# Side-chain changes in a minibinder against a DUF7674 protein

The target was a DUF7674 domain-containing protein from Alteromonadales, possibly just one domain of it. The site was mostly helical, with exposed aromatic residues among charged ones, and the 68-residue binder met it with two helices.

Target sequence: MSKIVIRRFLKDITQHFPEAVPLMEQHEKWAYTSRFEAFSELTNQAFNSGDIDKAIAYLNYMSDKFESASGIEAEYIDVYYVEHLFFSCTTQGIDLGWSLVPKNLQQLYINFHGLAPNKKL

Starting binder: NEMRRMIREMIPMLKEMIAMVKAMIIEYEEMLFTGEGDPEEVERIEEELLRILYELYEMVKRLNAELN

A model of the two together, with the target as the first chain:
Amino acid sequence: MSKIVIRRFLKDITQHFPEAVPLMEQHEKWAYTSRFEAFSELTNQAFNSGDIDKAIAYLNYMSDKFESASGIEAEYIDVYYVEHLFFSCTTQGIDLGWSLVPKNLQQLYINFHGLAPNKKL
Amino acid sequence: NEMRRMIREMIPMLKEMIAMVKAMIIEYEEMLFTGEGDPEEVERIEEELLRILYELYEMVKRLNAELN
Repeated sequence: MSKIVIRRFLKDITQHFPEAVPLMEQHEKWAYTSRFEAFSELTNQAFNSGDIDKAIAYLNYMSDKFESASGIEAEYIDVYYVEHLFFSCTTQGIDLGWSLVPKNLQQLYINFHGLAPNKKL
Repeated sequence: NEMRRMIREMIPMLKEMIAMVKAMIIEYEEMLFTGEGDPEEVERIEEELLRILYELYEMVKRLNAELN
């Protein structure tokens, strides 16, 4: 059952990064897709605040997970994490953050959005 | 030129469909939690929506590749 896999993925995220919990808890515990997107928003907040160490840690975690992911996990990373990157970012956050994104995640972003986020401006 | 213009018009339409499917998935996530409806049928429909979502994603990716 794909729900068990995603529930375990969300739990693993919170175990590695307890600071994700407040953002995820803004959504009902049944709202797995929204809670997954909340981790992308946490990454966006790190870009905007210039917290390079946290941004790198979140991105490397997801990049490594994507390389080992099952089908549904890889789909969630693509559809709910990578697509949402930079959604709430300032120009400065985008400029800082794009170069920090590992190449596998950059490719997912460009494949869906058509171009890097700093080219949209 | 005309093909590329049509592709540029299709991508926003597909992204609107993606948003609609994502909203439906959220509704089915809630139904599974509350026990509304037949749980096997609700789960099957949600899995079908996720498949449709990924197919729409692949279409957008293909169209973007045509523009690049």

All structures and binding changes here were computed, and none was confirmed by measurement. Each variant was compared with the template, meaning the best design up to that point. Replacements always refer to the binder.

## 1. L50Y + L53W

The L50Y + L53W substitution was predicted to reduce affinity sharply. On the second helix, L50 had only grazed target I72, Y76 and Y80, and the tyrosine lay against target M1 instead. W53 contacted target V79, as the leucine had. On the first helix, binder K22 and E29 each lost a hydrogen bond to the target backbone, so the added bulk may have shifted the fit.

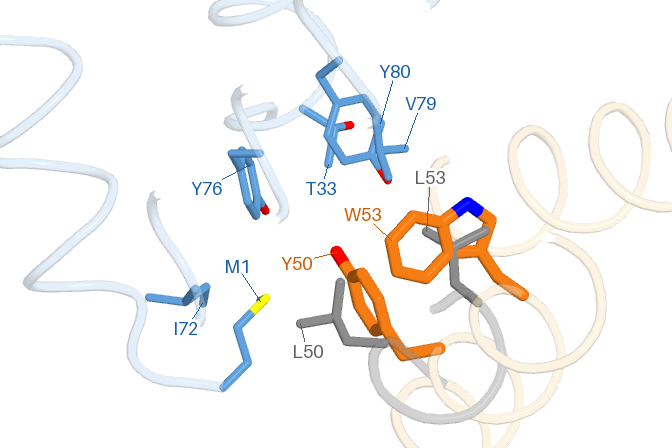
L50Y + L53W near target M1, Y76, V79 and Y80, with old side chains gray, new ones orange and target residues blue. Here and below, any dashes link polar atoms that lie close in one sampled model; only those that persist from model to model count as bonds in the text.

## 2. E47W + Y57L

With E47W + Y57L, predicted binding got worse. W47 gained packing against target S2. L57 kept contact with target D78, V79 and F112, but lost the tyrosine's contact with E83 and its hydrogen bonds to E83 and the V79 backbone. Either replacement could have been responsible.

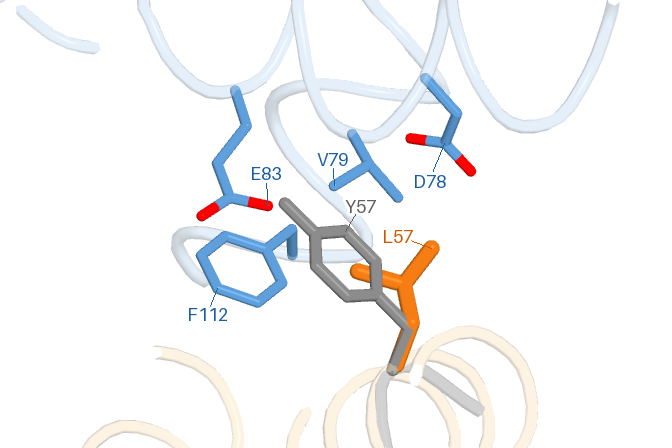
Y57L beside target D78, V79, E83 and F112.

## 3. K22L + E29R

K22L + E29R was a large predicted loss, and the binder could no longer be placed reliably. K22 had formed a salt bridge with target E83, hydrogen-bonded to the V79 backbone and rested on Y80. Leucine can make neither polar interaction. E29 had paired with target K3 and hydrogen-bonded to Y32 and T33, and arginine reversed its charge. Two polar anchors on the first helix were thus disturbed at once.

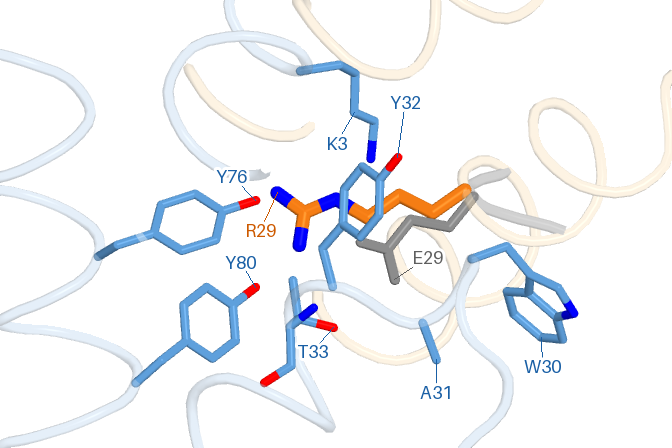
E29R laid onto the template's pose, near target K3, W30, Y32 and T33.

## 4. I26L + N68E

If I26L + N68E was made, binding was expected to be poorer. L26 kept contact with target W30 and added A31, while nearby binder E29 lost its hydrogen bonds to the backbone of target Y32 and T33. The terminal residue 68 had no lasting contact in either form. The disturbance around E29 was a possible cause, though only an inferred one.

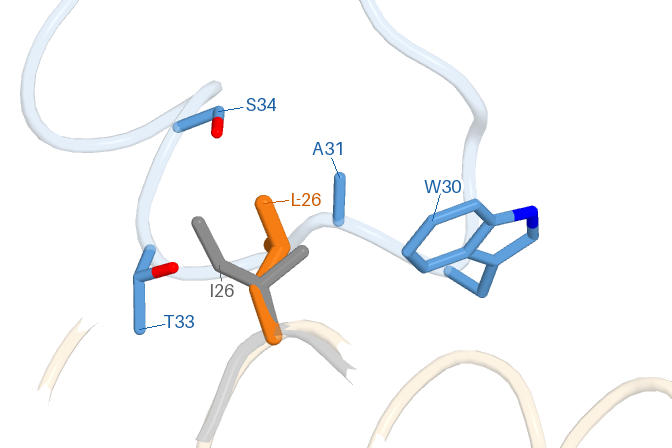
I26L near target W30, A31, T33 and S34.

## 5. E47D + Y54F

In the E47D + Y54F variant, the modelled interaction was strengthened. The shorter D47 hydrogen-bonded to target S2, which the glutamate had hardly reached. Y54 had packed only against target E75, whereas F54 also met I72, Y76 and V79. Dropping the hydroxyl may have let the ring settle into this largely nonpolar patch. Both replacements entered the template.

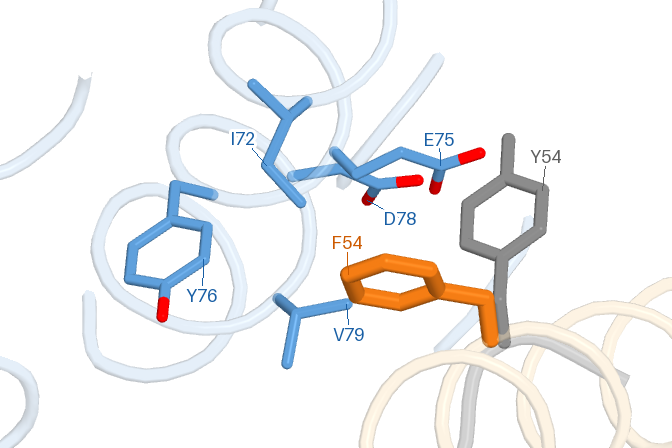
Y54F among target I72, E75, Y76 and V79.

## 6. E30R + F33G

The E30R + F33G substitution enhanced predicted affinity, and both were carried forward. R30 lay against target W30, as the glutamate had, and arginine's flat, positive end generally suits a tryptophan ring. G33 gave up nearly all of the phenylalanine's contact with W30, and binder I26 lost its own, while binder L32 reached target K3. Less crowding around W30 may have helped, but the contacts alone did not explain the gain.

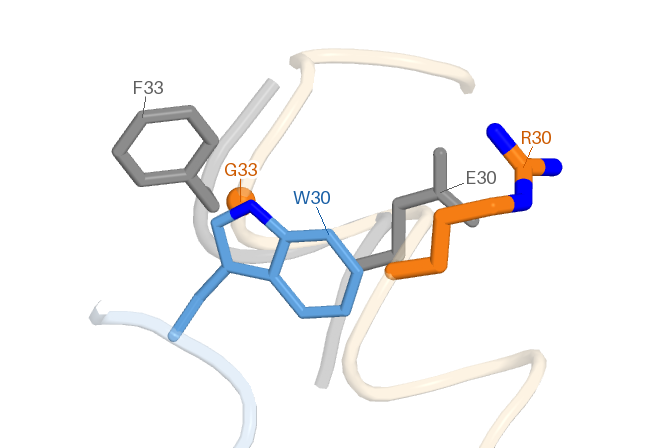
E30R + F33G around target W30.

## 7. L50F + Y57F

When it came to L50F + Y57F, computed binding got better. L50 had by now been packing on target Y76 alone, and F50 extended that to T33 and Y80, plausibly filling the space beside the two tyrosines. F57 gave up the hydroxyl's hydrogen bonding yet lay across target D78, V79, E83 and F112. Binder T34 also came against target W30. The pair joined the template.

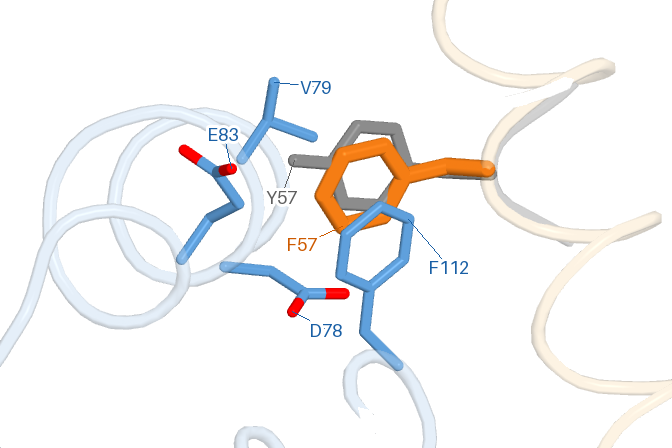
Y57F against target D78, V79, E83 and F112.

## 8. G33K + F50V

G33K + F50V was a large loss for predicted binding. K33 restored packing on target W30, but binder T34 lost its contact there. V50 no longer reached target T33, Y76 or Y80 and merely brushed M1. Valine was probably too short for the space the ring had filled.

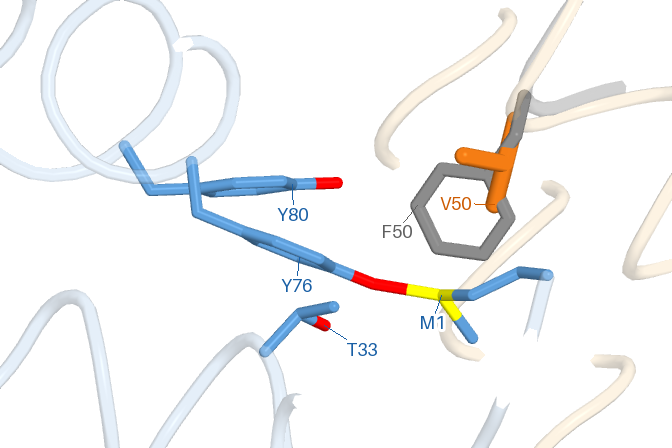
F50V with target M1, T33, Y76 and Y80.

## 9. K61T + N64P

With K61T + N64P, binding was predicted to be far poorer, and no dependable bound arrangement emerged. K61 had made a salt bridge with target D78, which threonine cannot do. N64 had hydrogen-bonded to the backbone of target N111 and F112. Proline lacks that amide side chain and tends to break helices, so this end of the second helix may have lost both its grip and its shape.

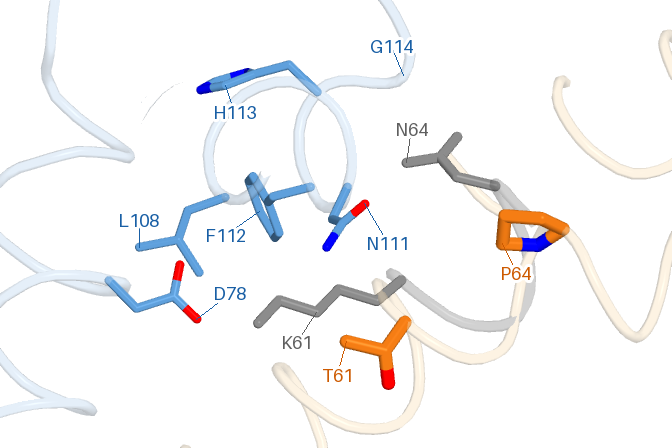
K61T + N64P laid onto the template's pose, near target D78, N111, F112 and G114.

## 10. R30H + F50V

In the R30H + F50V variant, the modelled interaction was weakened. H30 left target W30 and hydrogen-bonded to target E28. V50 again lost the packing on target T33, Y76 and Y80. A second drop with valine pointed toward position 50, although its partner replacement could have contributed each time.

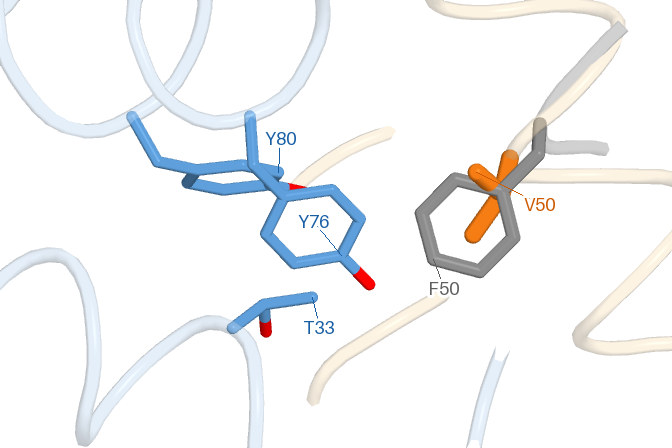
F50V beside target T33, Y76 and Y80.

## 11. E29G + L53H

The E29G + L53H substitution reduced predicted affinity. Glycine removed the hydrogen bonds to target Y32 and T33. H53 kept the leucine's packing on target V79 and Y80 and added a hydrogen bond to Y80. However, binder K22 left target V79, Y80 and E83 to pair with E37, so the new bond may not have made up for what was lost.

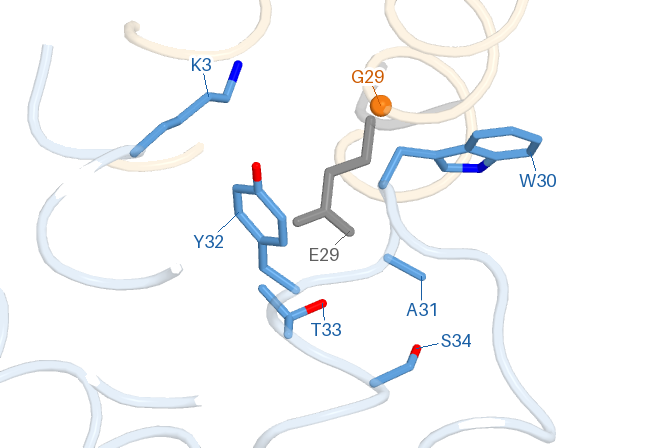
E29G near target W30, A31, Y32 and T33.

## 12. E29M + F57G

As for E29M + F57G, predicted binding stayed about where it was, and the template was kept. M29 traded hydrogen bonds for packing along target W30, A31, Y32 and T33. G57 lost almost all of the ring's contacts, and binder E43 gained a salt bridge with target K3. Gains may have offset losses, but the contacts did not explain why removing the ring cost so little.

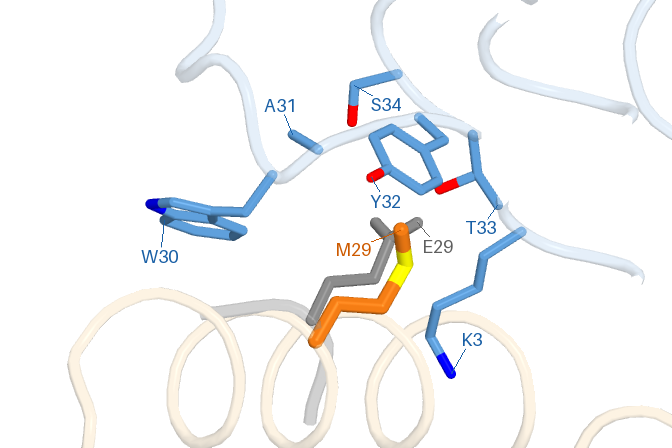
E29M along target W30, A31, Y32 and T33.

## 13. F54M + N64Y

F54M + N64Y was roughly binding-neutral in the prediction and was not adopted. M54 kept target E75 and V79 but lost I72. Y64 exchanged the asparagine's hydrogen bonds for one to the backbone of target H113, and packed on F112, H113 and G114. Each replacement preserved some of the old residue's chemistry, which may explain the tolerance.

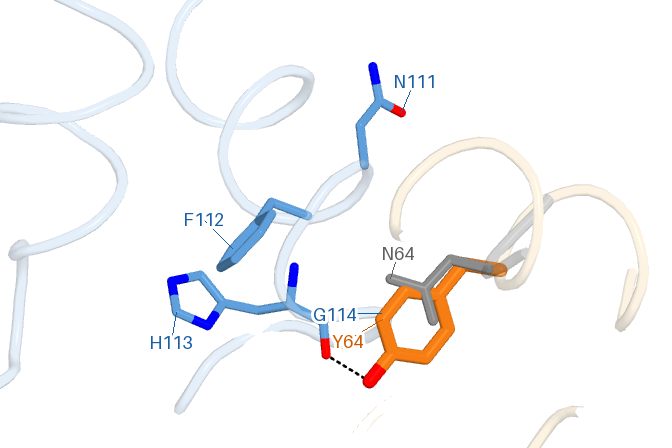
N64Y beside target N111, F112, H113 and G114.

## 14. E29K + F50S

If E29K + F50S was made, binding was expected to be much poorer. K29 touched target T33 but lost the glutamate's hydrogen bonds, and binder E46 lost its salt bridge with target K3. The small, polar S50 made no sustained contact, and binder L53 came away from target Y80. This fitted the earlier drops when the ring at 50 was removed.

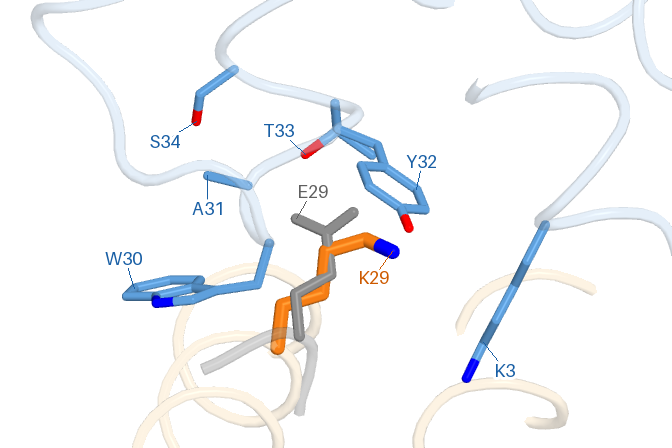
E29K near target K3, Y32 and T33.

## 15. A19Q + E29Q

In the A19Q + E29Q variant, the computed interaction was essentially preserved, so the template stayed. Q19 only skimmed target E83, where alanine had made no regular contact. Q29 lost the bonds to the target backbone but still hydrogen-bonded to T33 and packed on W30 and Y32. A negative charge at 29 therefore looked dispensable.

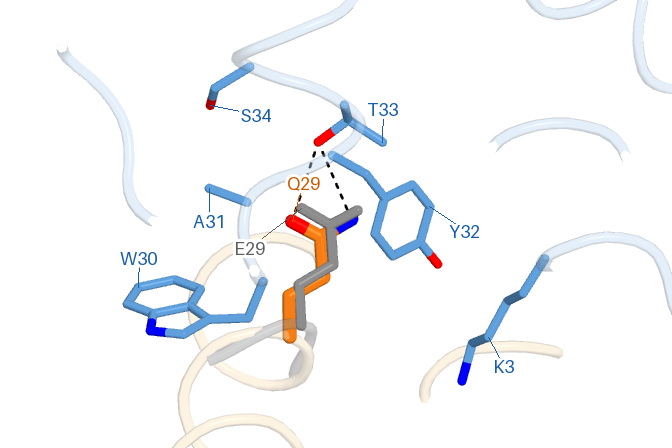
E29Q near target W30, Y32 and T33.

## 16. K61R + N68R

The K61R + N68R substitution was about neutral for predicted affinity and was not retained. R61 kept the salt bridge with target D78, added a hydrogen bond to the L108 backbone and reached F112. R68 remained peripheral, just grazing target N111. Either long, positive side chain seemed able to serve at 61.

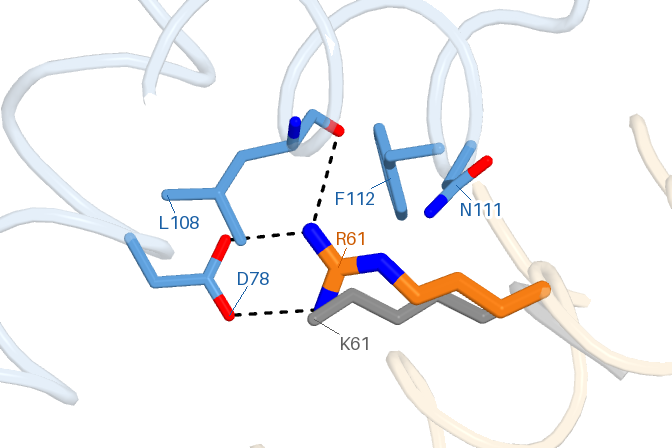
R61 from the K61R replacement, with target D78, L108, N111 and F112.

## 17. I26L + E29R

With I26L + E29R, modelled binding stayed much the same, and the template was unchanged. L26 packed on target W30 and A31. R29 lost the glutamate's hydrogen bonds but made one to the backbone of target W30 and lay against W30 and Y32. This tolerance suggested that K22L had been the main problem in variant 3, and that I26L was not always harmful, although the template had changed since those variants.

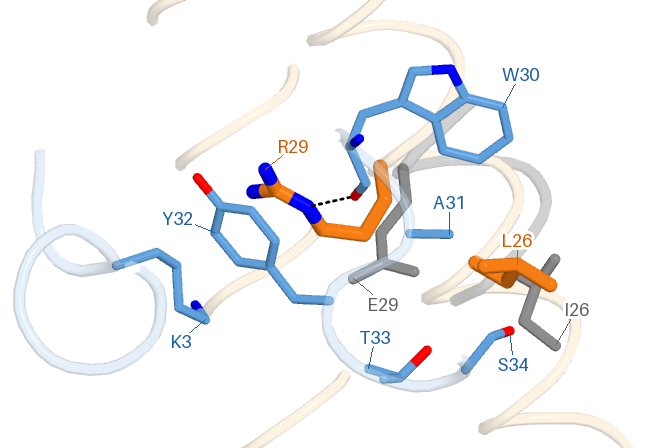
I26L + E29R near target W30, A31, Y32 and T33.

## The best design

The best design was variant 7, carrying E30R + F33G + E47D + L50F + Y54F + Y57F. It was predicted to bind far better than the start, with a confidently modelled interface.

Final binder: NEMRRMIREMIPMLKEMIAMVKAMIIEYERMLGTGEGDPEEVERIEDELFRILFELFEMVKRLNAELN

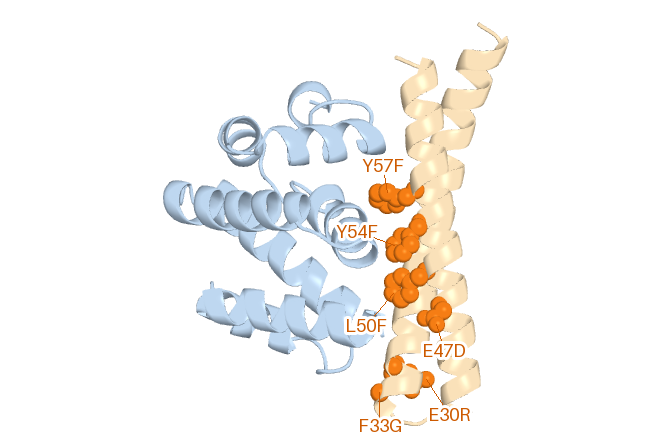
The final complex, with the target pale blue, the binder pale orange and side chains that differ from the start as orange spheres.

## What this target wants from a binder

The predictions favored a nonpolar face on the second helix, with binder F50, L53, F54 and F57 covering target I72, Y76, V79, Y80 and F112. Phenylalanine at 50 had the most consistent support, while 54 and 57 accepted other residues in particular pairings. Binder K15, I18 and V60 also packed on target F112, but were never varied.

Around that face, the predictions favored lysine at 22 facing target E83, lysine or arginine at 61 facing D78, and a hydrogen-bonding residue at 64 reaching the backbone near F112. Binder E46 paired with target K3, and D47 came in with a predicted gain. Near target W30, arginine at 30 with glycine at 33 was preferred. Position 29 tolerated several long side chains that kept contact with the target's W30–T33 stretch.

The predictions argued against small residues at 50, tyrosine at 50 together with tryptophan at 53, removing the charge at 22, and threonine at 61 together with proline at 64. Since every variant changed two residues, each single-position preference remained an inference.